# An antibody Fv against a transcriptional regulator

The target is a transcriptional regulator: MSVSTVPVMHLARPHRPVVVAGMLSELRGPTAGLVELPLRLWWNPHRAFDLSQPTMLLWMYENVLREAIRIDEIQAYIDGPTLIRVWPDLNLPRGVRAAWEARHRPLREASARR

The starting Fv, numbered sequentially along each chain: VH: EVQLVQSGAEVKKPGSSVKVSCKASGYTFIYSRVSWVRQAPGQGLEWMGEIMPIFDNKYYAQKFQGRVTITADESTSTAYMELSSLRSEDTAVYYCARFFGSSDDSGYYWGQGTLVTVSS VL: NFMLTQPHSVSESPGKTVTISCTRSSGIDDDFSLQWYQQRPGSAPTTVIYRNDERPSGVPDRFSGSIDSSSNSASLTISGLKTEDEADYYCQSWDFTLRAWVFGGGTKLTVL

In silico complex, binder last:
Amino acid sequence: MSVSTVPVMHLARPHRPVVVAGMLSELRGPTAGLVELPLRLWWNPHRAFDLSQPTMLLWMYENVLREAIRIDEIQAYIDGPTLIRVWPDLNLPRGVRAAWEARHRPLREASARR
Amino acid sequence: EVQLVQSGAEVKKPGSSVKVSCKASGYTFIYSRVSWVRQAPGQGLEWMGEIMPIFDNKYYAQKFQGRVTITADESTSTAYMELSSLRSEDTAVYYCARFFGSSDDSGYYWGQGTLVTVSS
Amino acid sequence: NFMLTQPHSVSESPGKTVTISCTRSSGIDDDFSLQWYQQRPGSAPTTVIYRNDERPSGVPDRFSGSIDSSSNSASLTISGLKTEDEADYYCQSWDFTLRAWVFGGGTKLTVL
């Protein structure tokens, strides 16, 4: 995407919006057990994530935050306190991380401590 | 247009149970939490618990833990609240509510309320 | 766990402005989120403010919300007060520790 063309055309990134929750209190997803993601959010045949496994928790969060195009998808799968706790460990595209940190001070503070 | 339509009023005896239904329309049911709130006559609002239907994920207020069961049926887009071991102080209007919803609306809607009267 | 404290009642004349306070007893950060509900006698509550200061479609702009993080408080302000604004008003916020919604005790607004 060039600096000069974004408002007119959606050529560079029409399917990559950054969706950010308005408030972390809206994020009250599951904190335990097995969670299945729909194919739109996770393309692999193993779609269940055991939230007791730290690596699987991070993978689920990374995929939801990267791939969601609607806020209700994020609200369904992400827990606010958990997000703050794991935020430094998430491997996210720079734009996604920046958008969330611009909106939510607890996430900026979590990133500063890493 | 989001709508939450509840089942009708009930009269119950002490010691029995009541199950109130809340049929949702106008939004994607499985992605939105349904909360239950009650209001005794002349009193304020008291949150009882909620469910996220897609995961059967439930939170209950500590006061009602052990007496309340909240469930959801995706096929009918209906949430249920069952309160057991009823006492006279359980006489109240019971509301279902959606406090956060999809990103394309305000997401804060209330059902019409269901009066439950517990009398001997 | 926190409590939300509201005045028991407030009154004001038609056309004037009233402010209803809601004070949280502990633990507010910049992502504090508070809702306001209006309940007329015999009716279900309706939402007048969500996410601290946003209005649902159909709520007049004379209803406004604000927060003051330094004092752990929120305010509902109703300008151009009308007799139909006479109702009970409840604030609400989420307790992350208890994973529970907390309501204030309610404020009865009388329009005289």
């Amino acid at each position: 995407m060039s600096v000069s063309t974004v408002p007119v055309m959606h050529l560079a990134r029409p399917h990559r919006p950054v969706v950010v929750a308005g408030m972390l209190s809206e994020l009250r997803g599951p904190t335990a057990g097995l969670v299945e993601l729909p194919l739109r959010l996770w393309w692999n045949p193993h779609r269940a994530f055991d939230l007791s496994q730290p690596t699987m928790l991070l993978w689920m969060y990374e995929n939801v935050l990267r791939e969601a195009i609607r806020i209700d998808e994020i609200q369904a799968y992400i827990d606010g306190p958990t997000l703050i706790r794991v935020w430094p460990d998430l491997n996210l595209p720079r734009g996604v991380r920046a958008a969330w940190e611009a909106r939510h001070r607890p996430l900026r503070e979590a990133s500063a401590r890493r | 247009e989001v709508q939450l339509v509840q089942s009708g009023a009930e009269v119950k005896k002490p010691g029995s149970s009541v199950k109130v239904s809340c049929k949702a329309s106008g939004y994607t049911f499985i992605y939105s939490r349904v909360s239950w709130v009650r209001q005794a006559p002349g009193q304020g609002l008291e949150w009882m618990g909620e469910i996220m239907p897609i995961f059967d994920n439930k939170y209950y207020a500590q006061k009602f833990q052990g007496r309340v069961t909240i469930t959801a049926d995706e096929s009918t887009s209906t949430a249920y609240m069952e309160l057991s071991s009823l006492r006279s102080e359980d006489t109240a209007v019971y509301y279902c509510a959606r406090f956060f919803g999809s990103s394309d609306d305000s997401g804060y809607y209330w059902g019409q309320g269901t009066l439950v009267t517990v009398s001997s | 766990n926190f409590m939300l404290t509201q005045p028991h009642s407030v009154s004001e004349s038609p056309g004037k402005t009233v402010t209803i306070s809601c004070t949280r007893s502990s633990g507010i950060d910049d992502d504090f989120s508070l809702q306001w509900y209006q309940q007329r006698p015999g009716s279900a509550p309706t939402t007048v403010i969500y996410r601290n200061d946003e209005r649902p479609s159909g709520v007049p702009d004379r209803f406004s919300g604000s927060i003051d993080s330094s004092s752990n408080s929120a305010s509902l302000t109703i300008s151009g007060l009308k007799t139909e604004d006479e109702a009970d008003y409840y604030c609400q916020s989420w307790d992350f520790t208890l994973r529970a919604w907390v309501f204030g005790g309610g404020t009865k607004l009388t329009v005289l």

All structures and outcomes here are computed predictions, and none has been tested by experiment.

## Around target Met23 and Ser25

The first mutant combines heavy-chain Gly101Leu with light-chain Ser33Arg and Phe96Tyr, and it ranks far lower than the starting design, which stays the incumbent. Originally, the glycine grazes target Gln75, the serine lies against Met23 and hydrogen-bonds to Ser25, and the phenylalanine covers Leu24, Ser25 and Pro81. The mutant cannot be placed reliably on the target. All three side chains grow, so crowding is plausible, but no single edit can be blamed.

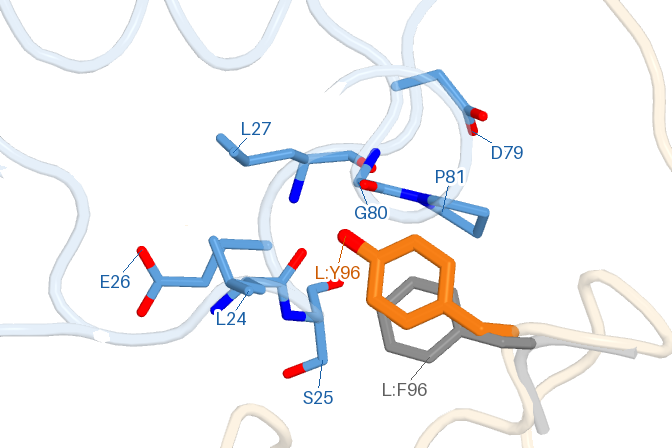
Light-chain Phe96Tyr is laid onto the earlier pose, with the old side chain gray, the new one orange, and target residues including Leu24, Ser25 and Pro81 blue. Each close-up shows one of several predicted models, with close polar atoms joined by dashes; the text counts only contacts that most of the models share.

Light-chain Asp29Ile, Phe32Tyr and Ser33Trp together are expected to reduce affinity and are dropped. The isoleucine makes no lasting contact, while the tyrosine meets target Ser25. The tryptophan spreads over target Gly22, Met23 and Glu26, trading the serine's hydrogen bond to Ser25 for one to Glu26. Nearby, light-chain Asp31 gains a salt bridge to target Arg105 but lets go of Met23 and Leu24. The new contacts may not repay this rearrangement.

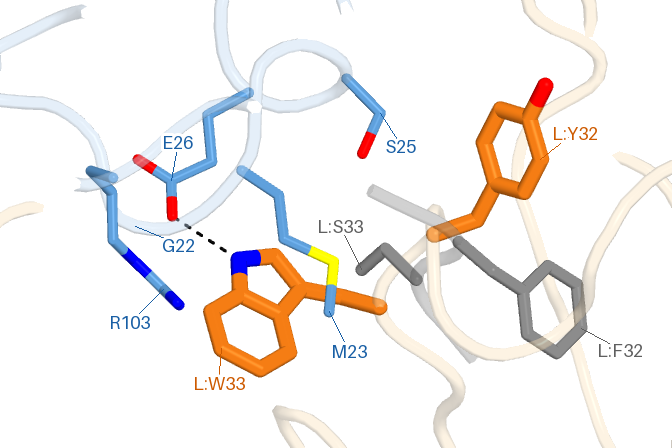
Light-chain Ser33Trp and Phe32Tyr appear with target Gly22, Met23, Ser25 and Glu26.

## Heavy-chain CDR1 and CDR2

Heavy-chain Lys58Thr scores level with the incumbent and, like every tie here, is not carried forward. Neither side chain engages the target steadily.

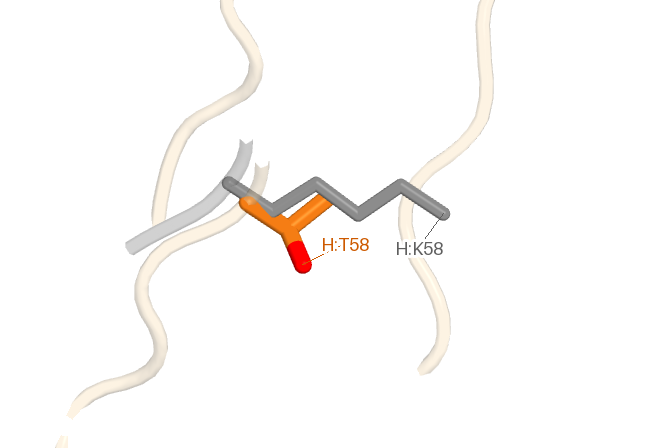
Heavy-chain Lys58Thr is shown with no target residue near enough to draw.

Heavy-chain Tyr31Phe leaves the ranking essentially unchanged. Either ring rests against target Asp72 and Ala76, suggesting that the hydroxyl adds little.

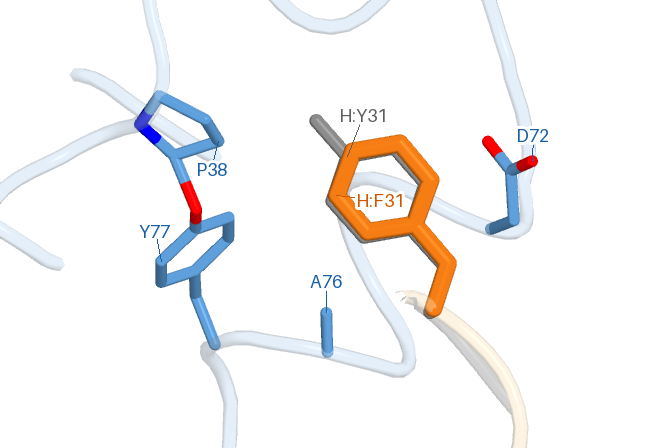
Heavy-chain Tyr31Phe sits beside target Asp72, Ala76 and Tyr77.

With heavy-chain Ile54Val, expected affinity stays about the same. The shorter side chain gives up only a glancing contact with target Tyr77, which probably matters little.

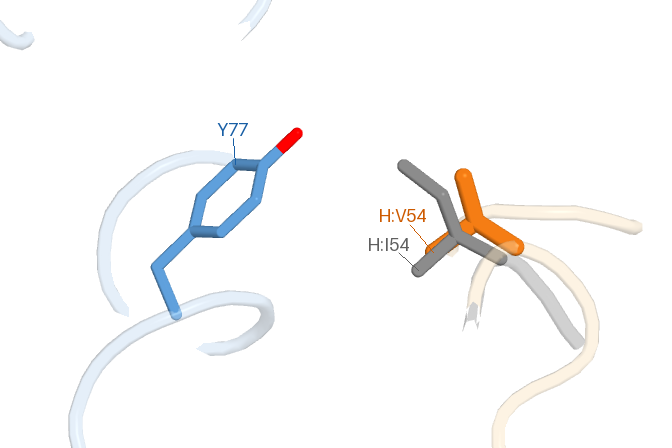
Heavy-chain Ile54Val is drawn with target Tyr77.

The mutant carrying heavy-chain Glu50Lys and Asn57Arg with light-chain Phe96Tyr is far inferior by the score and is discarded. In the incumbent, heavy-chain Glu50 forms a salt bridge with target Arg28, and the asparagine brushes Arg28 and Pro30. No dependable binding mode emerges for the mutant, but repulsion is a reasonable guess, since two new positive charges would face that arginine. Light-chain Phe96Tyr appears in both large setbacks so far, though never alone, so its share is unknown.

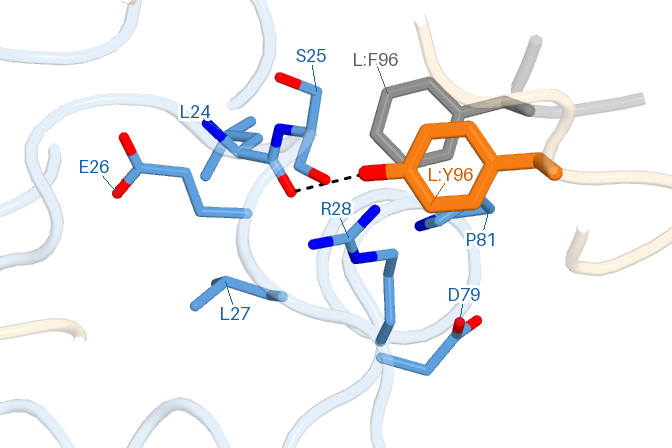
Light-chain Phe96Tyr is shown near target Leu24, Ser25, Arg28 and Pro81.

## Light-chain CDR2 and CDR3

Light-chain Asn52Leu ties with the incumbent. Leucine sits more fully against target Met23 than asparagine does, a natural hydrophobic pairing. However, light-chain Asp31 loses its own contact with that methionine, perhaps cancelling any benefit.

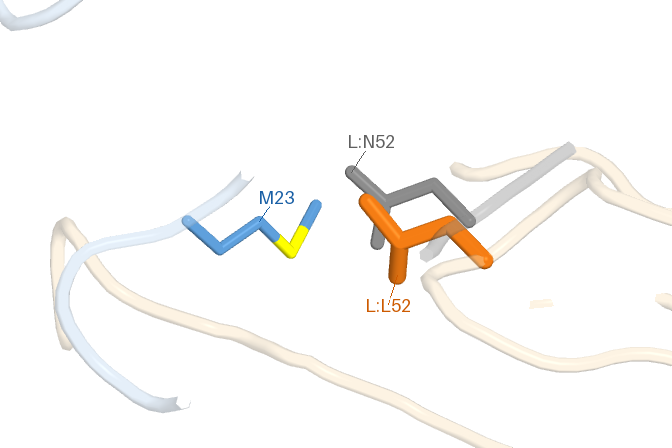
Light-chain Asn52Leu appears beside target Met23.

Light-chain Trp94Val ranks about the same as the incumbent. The indole lies against target Ser25 and Arg28, whereas valine scarcely reaches Arg28. Light-chain Phe96 picks up target Gly80 and Ile84, which may compensate.

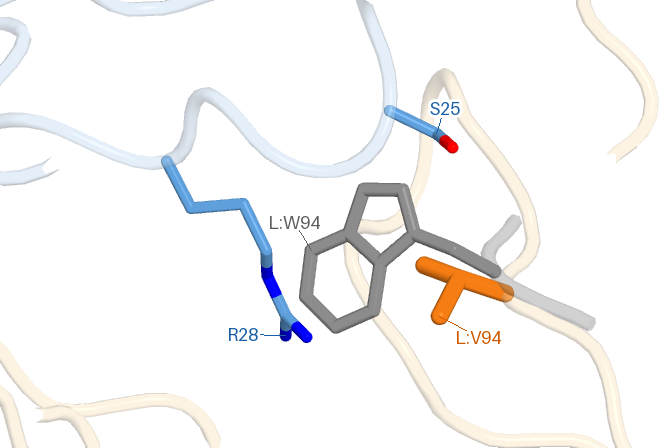
Light-chain Trp94Val is drawn with target Ser25 and Arg28.

The charge reversal light-chain Arg51Glu has no clear effect on predicted affinity. Contact with target Met23 survives, but a salt bridge to Glu26 becomes a close pair of like charges. New hydrogen bonds, from heavy-chain Ser103 to target Ile71 and Asp72 and from the light-chain Ser33 backbone to target Ser25, might offset that cost.

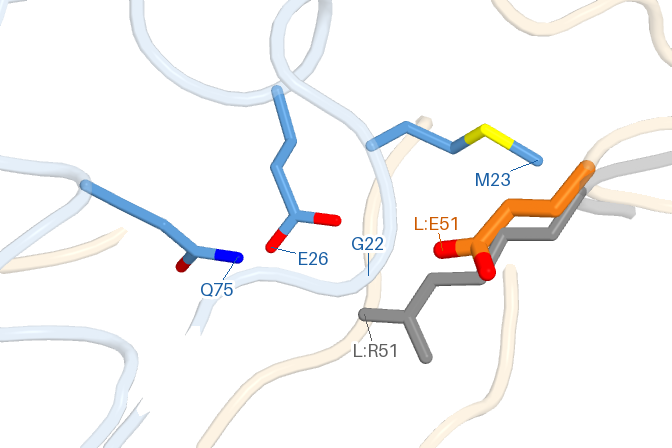
Light-chain Arg51Glu is shown with target Gly22, Met23, Glu26 and Gln75.

## Around target Asp72 and Glu26

Heavy-chain Ser102Ile scores on a par with the incumbent. Both residues lean on target Asp72, whose charged side chain presumably offers little to a larger hydrophobic group.

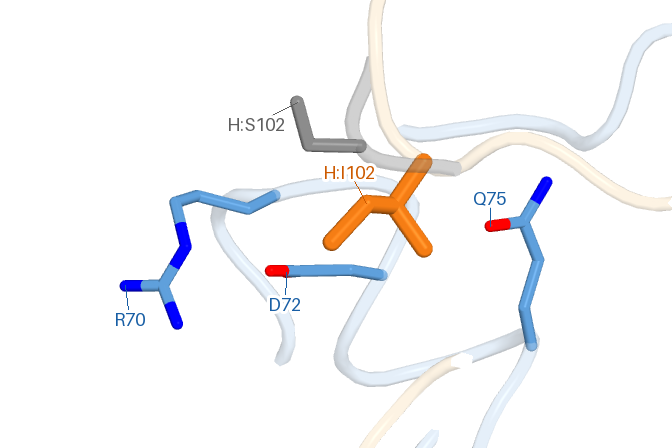
Heavy-chain Ser102Ile sits near target Arg70, Asp72 and Gln75.

Heavy-chain Ile30Arg, Tyr31Asn and Phe100Val together are expected to enhance affinity, and this mutant becomes the incumbent. Position 30 has no stable target contact before or after. Asn31 keeps the tyrosine's contacts with target Asp72 and Ala76 and adds a hydrogen bond to Asp72, a good partner for an amide donor. Val100 retains target Glu26 but exchanges Ser25 and Arg28 for Gln75.

Further hydrogen bonds join the heavy-chain Phe99 backbone to target Arg28, heavy-chain Ser103 to the target Ile71 backbone, and heavy-chain Tyr108 to target Glu26. Removing two rings may let the loops settle into these polar contacts, but the credit belongs to the edits as a set.

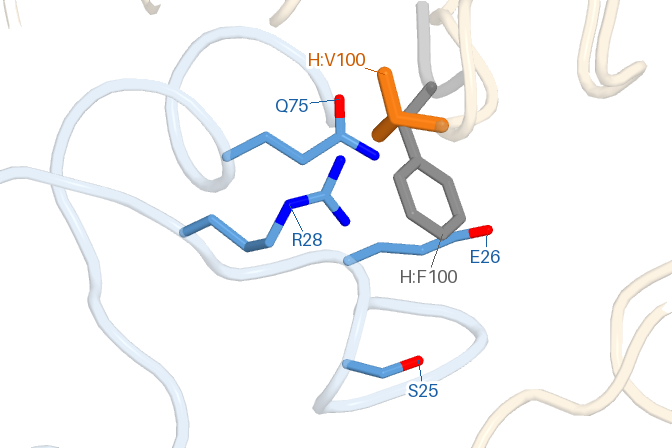
Heavy-chain Phe100Val appears with target Ser25, Glu26, Arg28 and Gln75.

## Near target Pro106 and Tyr77

Light-chain Asp30Glu ranks alongside the new incumbent. The aspartate has no steady partner in this model. The longer glutamate reaches target Pro106 but also approaches the like-charged Glu109, so gain and cost may balance.

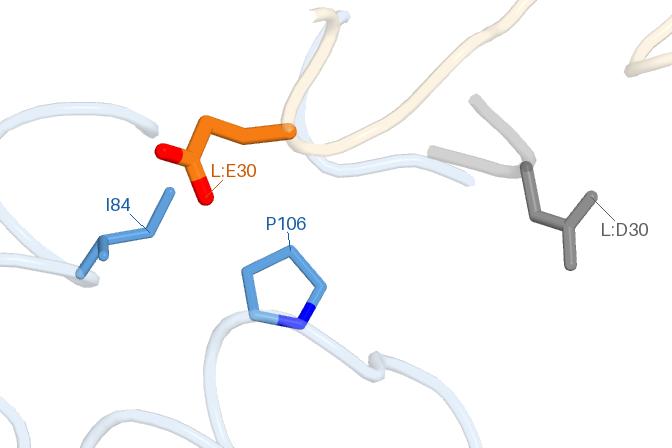
Light-chain Asp30Glu is shown with target Ile84 and Pro106, the old binder laid onto the new pose.

Heavy-chain Phe55Asn scores far above the incumbent and replaces it. The phenyl ring touches target Pro30, Val35 and Tyr77. Asparagine keeps only Tyr77 of these, but hydrogen-bonds to the backbone of target Ala76, which a phenyl group cannot do.

Around it, heavy-chain Arg33 regains a hydrogen bond to the target Gln75 backbone, while heavy-chain Asn57 and Tyr59 settle against target Pro30 and Arg28, respectively. This lone edit suggests that a small polar residue seats the loop better. The gain comes despite the loss of the recently acquired hydrogen bonds from heavy-chain Asn31 and Phe99, so neither looks essential.

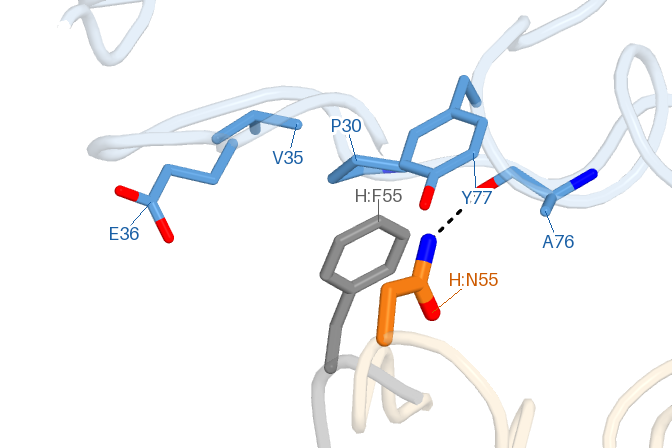
Heavy-chain Phe55Asn is drawn with target Pro30, Val35, Ala76 and Tyr77.

## Along target Leu24 to Arg28

Light-chain Asp31Glu makes no appreciable difference to the ranking. Both acids touch target Leu24 and hydrogen-bond to His104. Glutamate adds contact with target Pro106 and a hydrogen bond to the Leu24 backbone, and the contacts do not explain why these bring no gain.

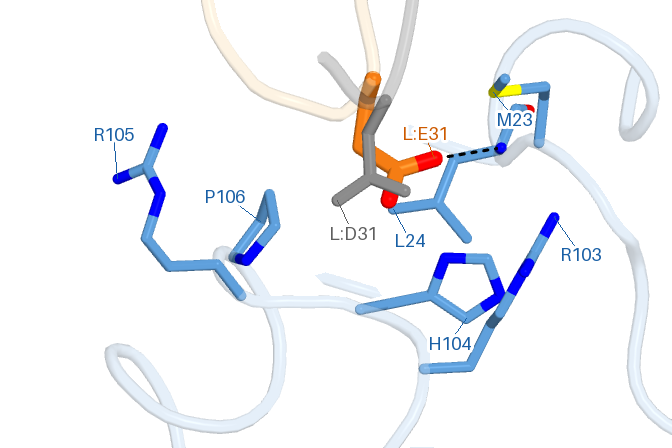
Light-chain Asp31Glu appears among target Leu24, His104, Arg105 and Pro106.

Light-chain Phe96Trp is comparable to the incumbent by the score. The larger ring keeps target Ser25 and Pro81 and trades Leu24 for Arg28 and Gly80, while light-chain Trp94 loses target Ser25. The packing seems merely redistributed.

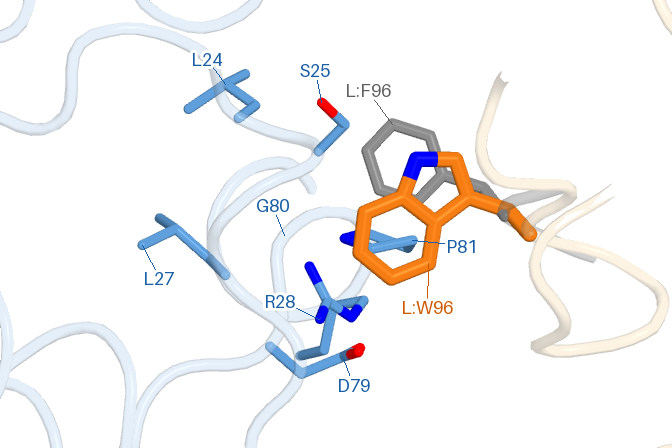
Light-chain Phe96Trp is shown with target Leu24, Ser25, Arg28, Gly80 and Pro81.

The reversion heavy-chain Val100Phe ties with the incumbent, so valine stays. Either residue rests on target Glu26. Valine is therefore dispensable in this background, which cautions against crediting it with the earlier gain.

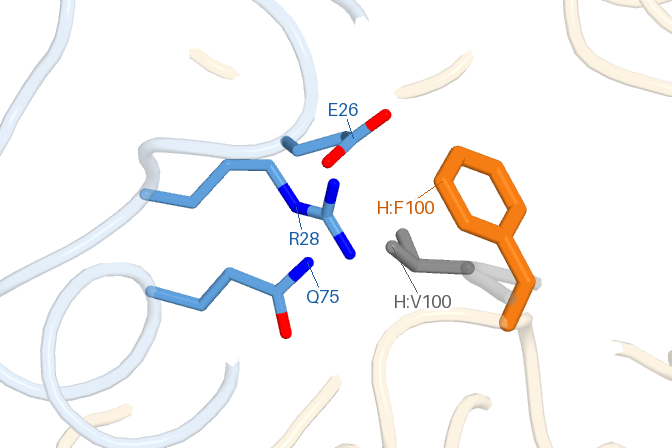
Heavy-chain Val100Phe sits beside target Glu26, Arg28 and Gln75.

## The whole interface

The best design carries heavy-chain Ile30Arg, Tyr31Asn, Phe55Asn and Phe100Val, and it ranks far higher than the start, with a confidently predicted interface.

Its sequence: VH: EVQLVQSGAEVKKPGSSVKVSCKASGYTFRNSRVSWVRQAPGQGLEWMGEIMPINDNKYYAQKFQGRVTITADESTSTAYMELSSLRSEDTAVYYCARFVGSSDDSGYYWGQGTLVTVSS VL: NFMLTQPHSVSESPGKTVTISCTRSSGIDDDFSLQWYQQRPGSAPTTVIYRNDERPSGVPDRFSGSIDSSSNSASLTISGLKTEDEADYYCQSWDFTLRAWVFGGGTKLTVL

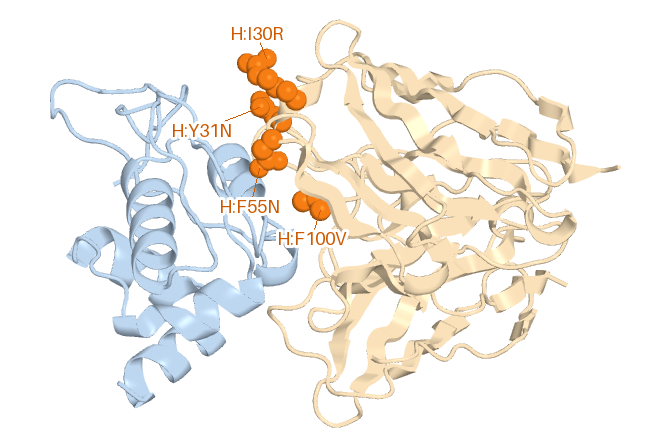
The whole complex shows the target in pale blue and the binder in pale orange, with side chains that differ from the start as orange spheres.

The predictions favor a small polar side chain at heavy-chain 55, where asparagine bonds to the target Ala76 backbone while touching Tyr77. They also favor heavy-chain Arg30, Asn31 and Val100 as a group, although phenylalanine serves equally at 100 in the best design.

Target Arg28 appears to be the hub, paired with the acidic heavy-chain Glu50 and surrounded by heavy-chain Arg33 and Tyr59 and light-chain Trp94 and Trp101. On the light chain, either acid at 31 suits target His104, and phenylalanine or tryptophan at 96 suits target Ser25 and Pro81. Light-chain Asp30 and Arg99 add salt bridges to target Arg105 and Asp79, whereas light-chain Arg51 and Trp94 tolerate replacement despite their contacts.

The changes to avoid are known only from combined edits: added positive charge at heavy-chain 50 and 57, bulk at light-chain 33 or heavy-chain 101, and possibly tyrosine at light-chain 96. Simply enlarging a side chain brings no predicted gain at the positions tried.